# Designing a minibinder against a Pseudomonas DUF2628 protein

The target is a DUF2628 domain-containing protein from Pseudomonas. Its site is mostly helical, with an aromatic, hydrophobic patch flanked by polar and charged residues. The binder has 65 residues and meets it with two helices and their connecting loop.

Target: MDTTEPSREASYPPKWQERFAFYETYGAPKTATCKKAFKELPFRKKLLIIRCWPAFFLGPFYLIFALGLKKKGLAMLGIAFSTGLLELLFQELTGIDVPQALDFGISIGFAIANSMIANYAYYLKEMKNTQSWNPWEGFSAFGWI

Starting binder: SKEKIIKKIIELAAEYMKLMTEYLEIDNSPEEDEEDEEKMEELRPKLFAVRVSLHDALYELEKEN

Co-folded model of the target and the binder:
Amino acid sequence: MDTTEPSREASYPPKWQERFAFYETYGAPKTATCKKAFKELPFRKKLLIIRCWPAFFLGPFYLIFALGLKKKGLAMLGIAFSTGLLELLFQELTGIDVPQALDFGISIGFAIANSMIANYAYYLKEMKNTQSWNPWEGFSAFGWI
Amino acid sequence: SKEKIIKKIIELAAEYMKLMTEYLEIDNSPEEDEEDEEKMEELRPKLFAVRVSLHDALYELEKEN
Repeated sequence: MDTTEPSREASYPPKWQERFAFYETYGAPKTATCKKAFKELPFRKKLLIIRCWPAFFLGPFYLIFALGLKKKGLAMLGIAFSTGLLELLFQELTGIDVPQALDFGISIGFAIANSMIANYAYYLKEMKNTQSWNPWEGFSAFGWI
Repeated sequence: SKEKIIKKIIELAAEYMKLMTEYLEIDNSPEEDEEDEEKMEELRPKLFAVRVSLHDALYELEKEN
């Protein structure tokens, strides 16, 4: 990673500079090049690349309002809303309550998903000037690096 | 009671947003600082604990009916 060049990355906080440099050098998470580079990172760097804590705690609202990821953030919000509706519908039609542990697990799953997609999605928006409606753009199914 | 549960939820939501505001002020800092990183590491468990409490309170509210 070359940190000596004056670049667009210099206008971002250090964490974002490091994230952007990683993806600029090695490409999308689904690529063999990125997966190999990620595996060779020290544990602390792995966590920096793979997670976005504000997106974990604030979910799609952080994606939309803080990162400006309107398409992907709205897509994530829509998925979460649809899942909640399906949960309610299941309970109304069957009379069976969704267990508290399952409901909590689903909530945490969404928090993890938002955290995992945020960094690369923001990279695409800010550095490649691209944004799609697919929140998992650049990722393989279940196989984040 | 339903009213008591709702008041608890509002209080927990306010605490969550207070902690998140503190977190984001540090996270958006233009400088790297080990003291700031340590403070964020302290805030994450607190945020998670409030999130768990909120989930439990929301679950209790749903069951009150």

All structures and binding outcomes here are computed from models, not measured. Substitutions are always in the binder, and each mutant is compared with the incumbent, the best design so far.

## Along the second helix

Binder loop residue E32 rests on target P14, near the like-charged E18. In the second helix, H55 touches target D103 and F104, while D56 and Y59 meet Q100. Would E32F+H55L+D56N+Y59H strengthen binding?

No, it is predicted to weaken. F32 moves to target K15, L55 keeps only F104, and N56 and H59 still reach Q100. Binder V52 loses F104 and K63 loses its salt bridge to target D97, which may contribute.

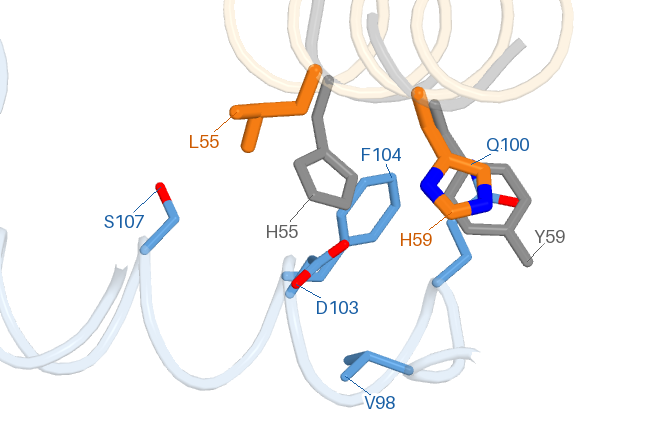
H55L and Y59H near target Q100, D103 and F104, with old side chains gray, new ones orange and target residues blue. In every panel, a dashed line is a polar contact in that particular model; some don't hold up in repeat predictions, and the text doesn't count them.

Binder L24, in the first helix, touches target P54. In the second, R44 lies against target W53 and F57, Y59 contacts Q100, and E62 hydrogen-bonds to Q91. Would you keep L24A+R44E+Y59F+E62D?

Drop it; predicted binding suffers badly. No reliable pose emerges, though smaller side chains and a carboxylate beside aromatic rings are plausible liabilities.

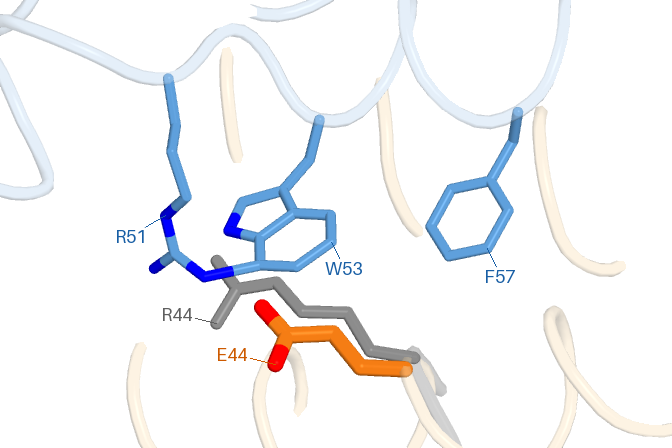
R44E beside target R51, W53 and F57.

Binder Y16 and L47 both press on target F57, and Y16 hydrogen-bonds to its backbone. Y59 and E62 meet target Q100 and Q91. Is Y16Q+L47H+Y59W+E62L tighter, looser or the same?

Much looser, by prediction, with uncertain placement. Putting polar groups around target F57 may strip away hydrophobic cover.

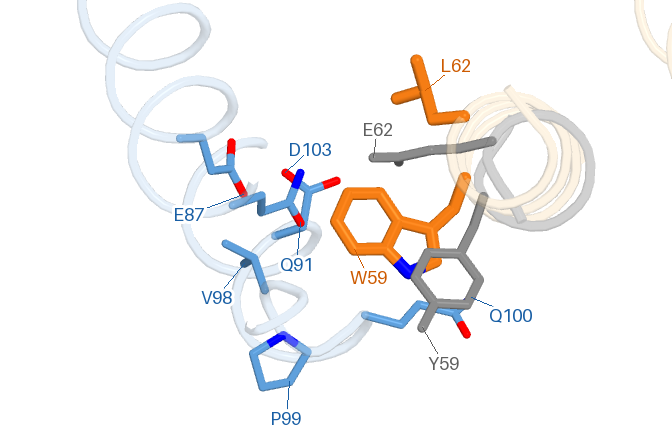
Y59W and E62L, overlaid on the incumbent's pose, near target Q91, Q100 and D103.

Binder D27 forms a salt bridge with target K15, R44 covers W53 and F57, and D56 and Y59 share Q100. Would D27A+R44A+D56N+Y59M bind more strongly?

No, it is predicted to bind far more weakly, and the model cannot settle its position. The alanines offer neither a charge for target K15 nor much surface for the rings, which could explain it.

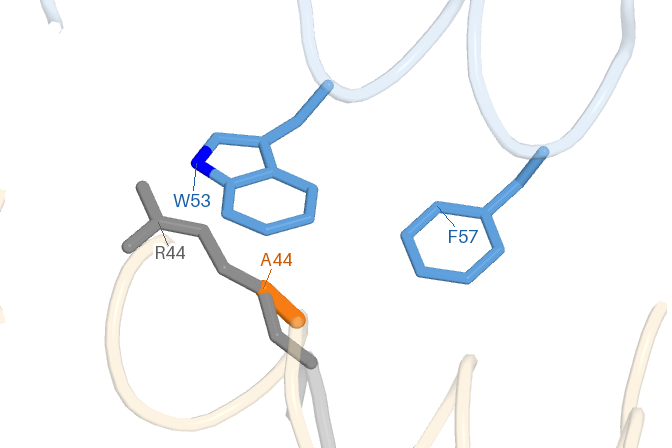
R44A beside target W53 and F57.

## Facing target W53 and F57

Binder Y23 sits on target W53 and P54, S29 grazes P13 and P14, R44 meets W53 and F57, and F48 contacts F56, F104 and I108. Keep or drop Y23I+S29T+R44G+F48Y?

Drop it; computed binding falls sharply, without a dependable pose. Glycine may both loosen the helix and uncover the target's rings.

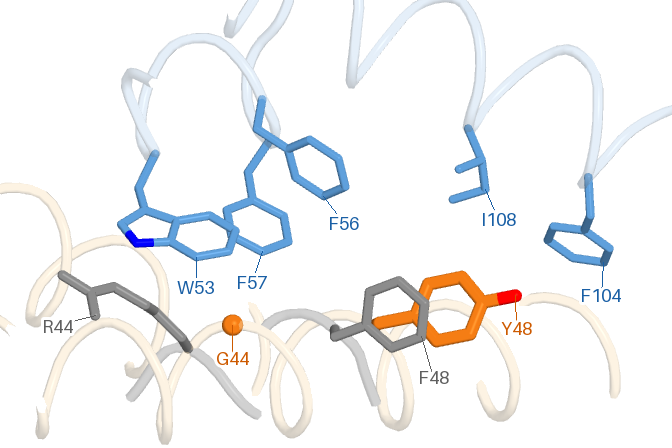
F48Y and R44G among target W53, F56, F57, F104 and I108.

Binder L24 touches target P54, while R44 lies on W53 and F57, close to the like-charged K15. What is your verdict on L24F+R44E?

Far looser in the prediction, and not docked convincingly. Any attraction between glutamate and target K15 seems insufficient; charge on a hydrophobic surface or crowding by phenylalanine could be responsible.

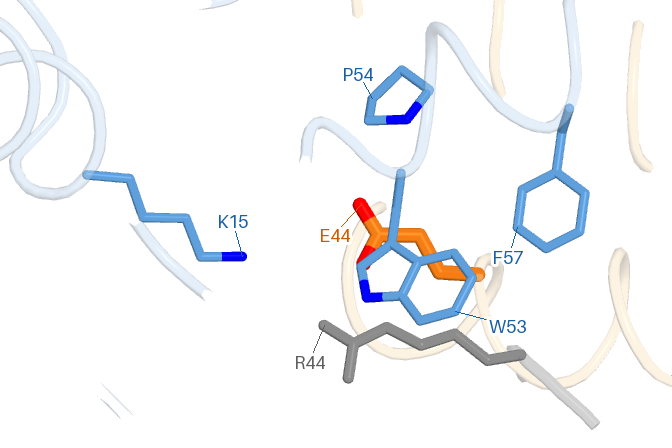
R44E near target K15, W53, P54 and F57.

Starting from those same contacts of binder L24 and R44, would L24I+R44I strengthen binding?

Yes, predicted binding improves, and this mutant becomes the incumbent. I24 touches target Y62 as well as P54, and I44 covers W53 and F57 without a positive charge near K15. Binder F48 gains target W53 and F57 but leaves I108, while R51's hydrogen bond to F57 and K63's salt bridge disappear. A better hydrophobic fit is the likely gain, though the two substitutions cannot be separated.

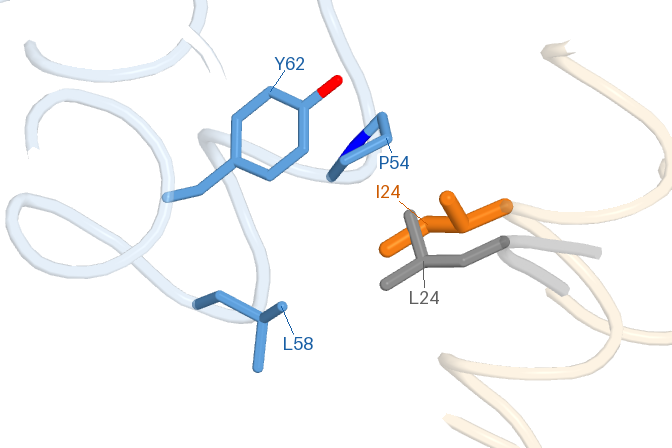
L24I beside target P54, L58 and Y62.

Binder E41 forms a salt bridge with target R44, and binder F48 now spans target W53, F56 and F57. Would you keep E41D+F48G?

Drop it; modelled binding suffers. D41 holds no steady contact and G48 only grazes target F57, so lost reach and lost aromatic packing may both matter.

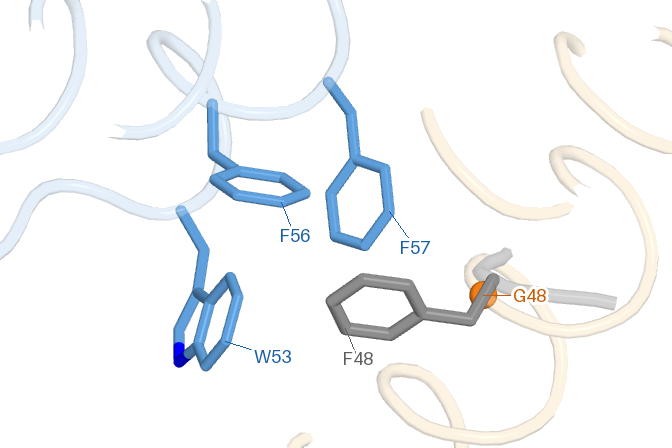
F48G beside target W53, F56 and F57.

Binder I44 contacts target W53 and F57, and L47 also touches F57. Is I44V+L47R tighter, looser or the same?

Much looser, the model predicts, and its pose is unreliable. Valine offers less surface, and arginine would bring charge to a spot that seems to prefer hydrocarbon.

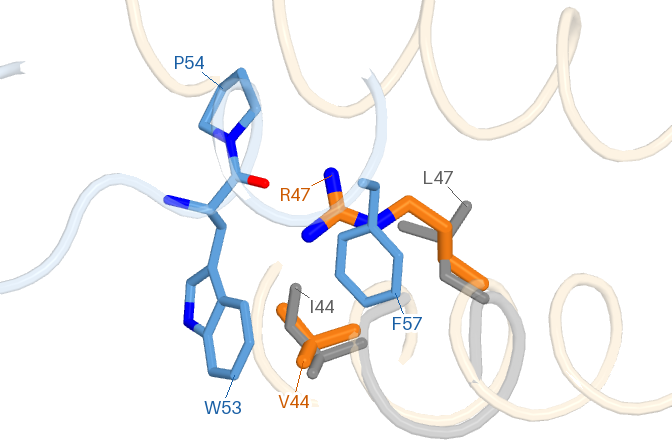
I44V and L47R, overlaid on the incumbent's pose, near target W53, P54 and F57.

Binder E31 and M40 brush target P14 and K15 respectively, I44 covers W53 and F57, and binder R51 hydrogen-bonds to target S107. Would E31D+M40K+I44Q+R51Y strengthen binding?

No, a large weakening is predicted. Y51 keeps target S107 and adds F104 and I108, but D31 has no steady contact, Q44 loses F57, and K40 puts like charge near K15. Binder E37's salt bridge to K15 also goes. These losses probably outweigh the added packing.

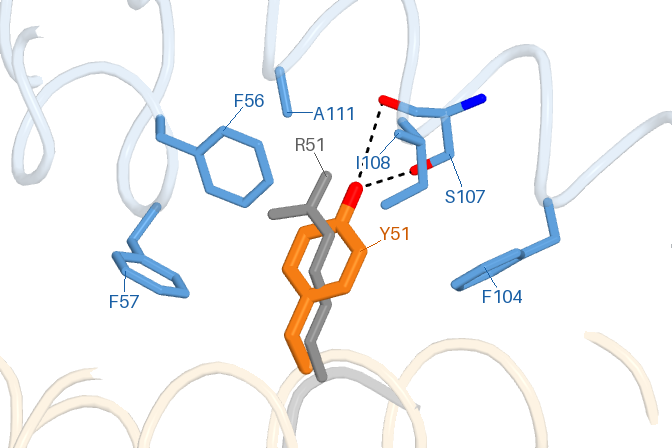
R51Y among target F57, F104, S107 and I108.

## The first helix and its neighbors

Binder Y23 rests on target W53 and P54, D27 pairs with K15, N28 skims P13, and F48 spans W53, F56 and F57. Keep or drop Y23H+D27E+N28E+F48A?

Drop it; predicted binding is far poorer, with no trustworthy pose. Shrinking two aromatic side chains around target W53 is a likely cause.

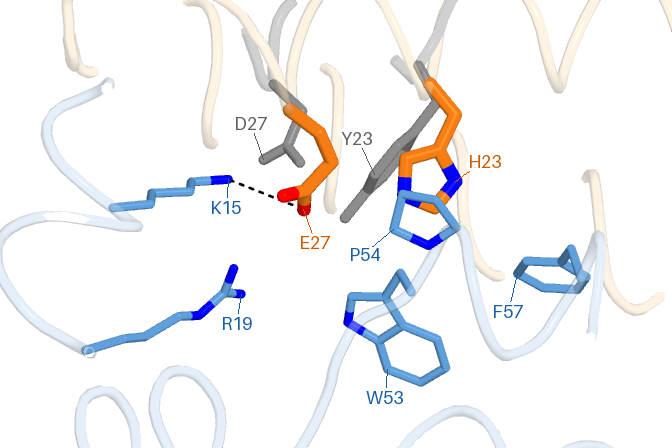
D27E and Y23H near target K15, W53 and P54.

Binder Y23 contacts target W53 and P54, and L47 contacts F57. What is your verdict on Y23I+L47F?

Far looser, as modelled. The pose shifts: I23 moves to target F57, and F47 touches F57 and L58. Binder D27 and E32 find new contacts, but Y16 loses target F57 and M17 loses L58. Hydrophobic character alone seems insufficient without a matching shape.

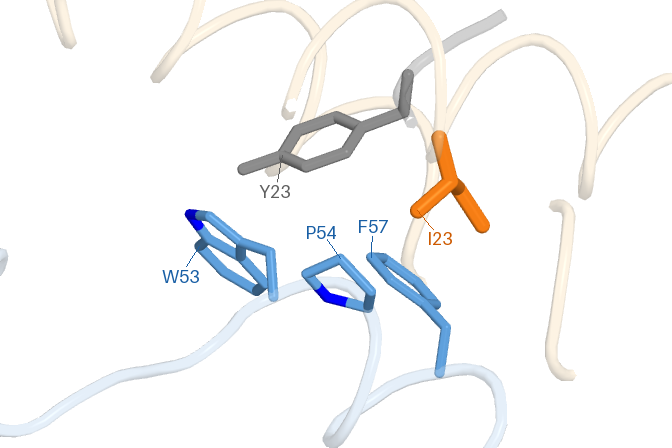
Y23I near target W53, P54 and F57.

## Across the whole interface

In the incumbent, binder E25, K39 and E62 have no steady target contacts, and V52 touches target F104. Would E25A+K39R+V52A+E62R strengthen binding?

Yes, it is predicted to, and all four substitutions enter the new incumbent. R62 forms a salt bridge with target D103, A52 retains F104, and A25 and R39 stay uninvolved. Binder H55 leaves target Q100 and gains a hydrogen bond to D103, while R51 adds contacts with F57 and the S107 backbone. Complementing the acidic D103 probably helps, though no substitution is tested alone.

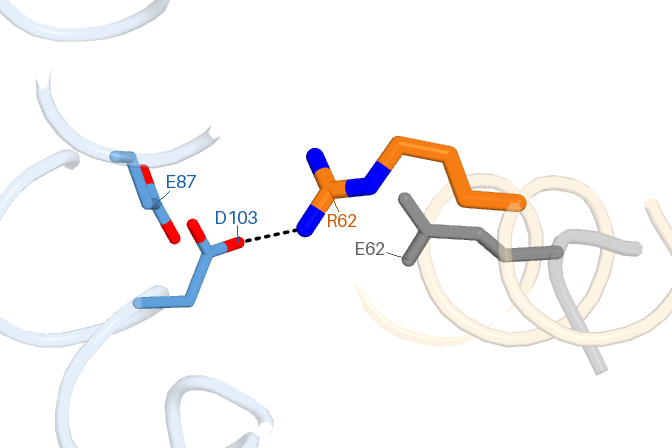
E62R near target E87 and D103.

Binder Y23 and F48 both contact target W53, and M40 barely reaches K15. Y59 lies against target P99, Q100 and D103, hydrogen-bonding to the backbone of V98 and Q100. Would you keep Y23E+M40W+F48V+Y59Q?

Drop it; computed binding suffers greatly and the placement is doubtful. Removing three aromatic rings probably costs too much packing.

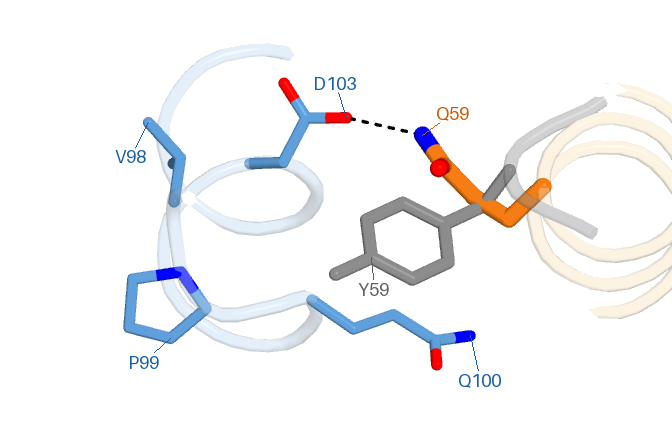
Y59Q beside target V98, P99, Q100 and D103.

Binder I44 touches target W53, and K63 again forms a salt bridge with D97. Is I44T+K63Y tighter, looser or the same?

Looser, according to the prediction. T44 only brushes target F57, while Y63 touches Q91 and D97 but cannot form the salt bridge. Either loss could account for it.

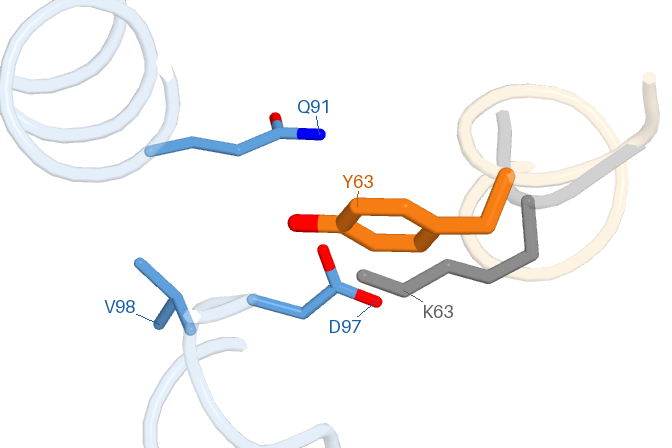
K63Y near target Q91, D97 and V98.

Binder E32 sits on target P14 near E18, and binder R51 touches target F57 and hydrogen-bonds to S107. Would E32I+R51Y strengthen binding?

No, predicted binding stays about the same, and the incumbent remains. Y51 preserves those contacts and adds target F104 and I108, whereas I32 leaves P14 and just grazes K15. The effects may cancel, or both may be small. Tyrosine therefore seems tolerable here, pointing to the other substitutions in the earlier R51Y mutant.

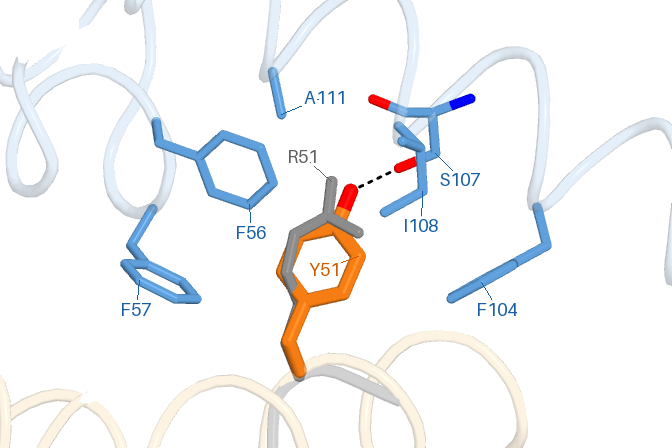
R51Y among target F56, F57, F104, S107 and I108.

Binder Y16 lies on target F57 and hydrogen-bonds to its backbone, while Y23 covers W53 and P54. Keep or drop Y16V+Y23L?

Drop it; binding is expected to weaken. L23 keeps both contacts, but V16 barely reaches target L58, and binder M17 loses L58. Losing Y16's ring and hydroxyl is the likelier cause.

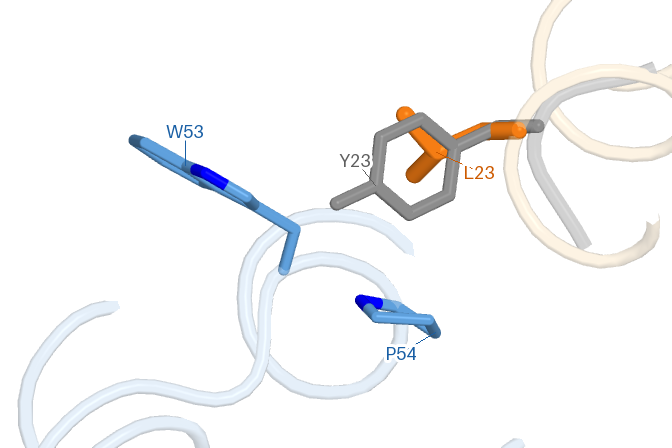
Y23L beside target W53 and P54.

## What this target wants

The best design carries L24I+E25A+K39R+R44I+V52A+E62R. Its predicted binding is far better than the start's, and its modelled interface is confident.

Final binder: SKEKIIKKIIELAAEYMKLMTEYIAIDNSPEEDEEDEERMEELIPKLFAVRASLHDALYELRKEN

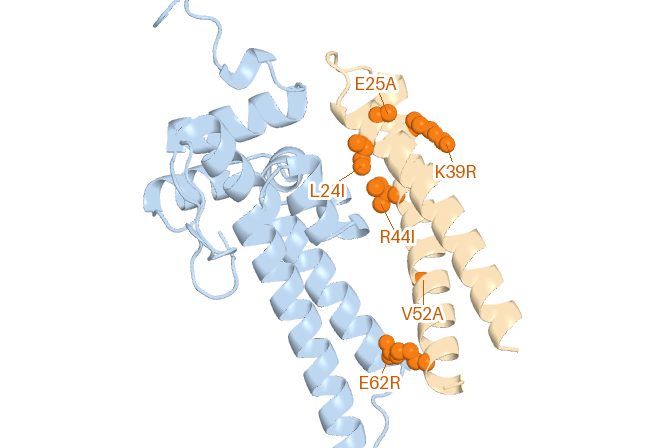
The final complex, with the target pale blue, the binder pale orange and changed side chains as orange spheres.

The predictions favor close hydrophobic cover over target W53, P54, F56, F57 and L58. The binder supplies it through aromatic Y16, Y23 and F48, methionines at 17 and 20, leucine at 47, and isoleucines at 24 and 44.

Around that core they favor complementary polar groups: binder D27 and E37 for target K15, R62 and H55 for D103, K63 for D97, and D56 and Y59 for the region around Q100. Binder position 51 hydrogen-bonds to target S107 with either arginine or tyrosine, and a small alanine fits at 52.

Because every mutant combines substitutions, the cautions are inferences. The predictions argue against shrinking the binder's core aromatics, placing tiny or polar side chains at 44, putting polar or bulkier ones at 47, and bringing positive charge near target K15.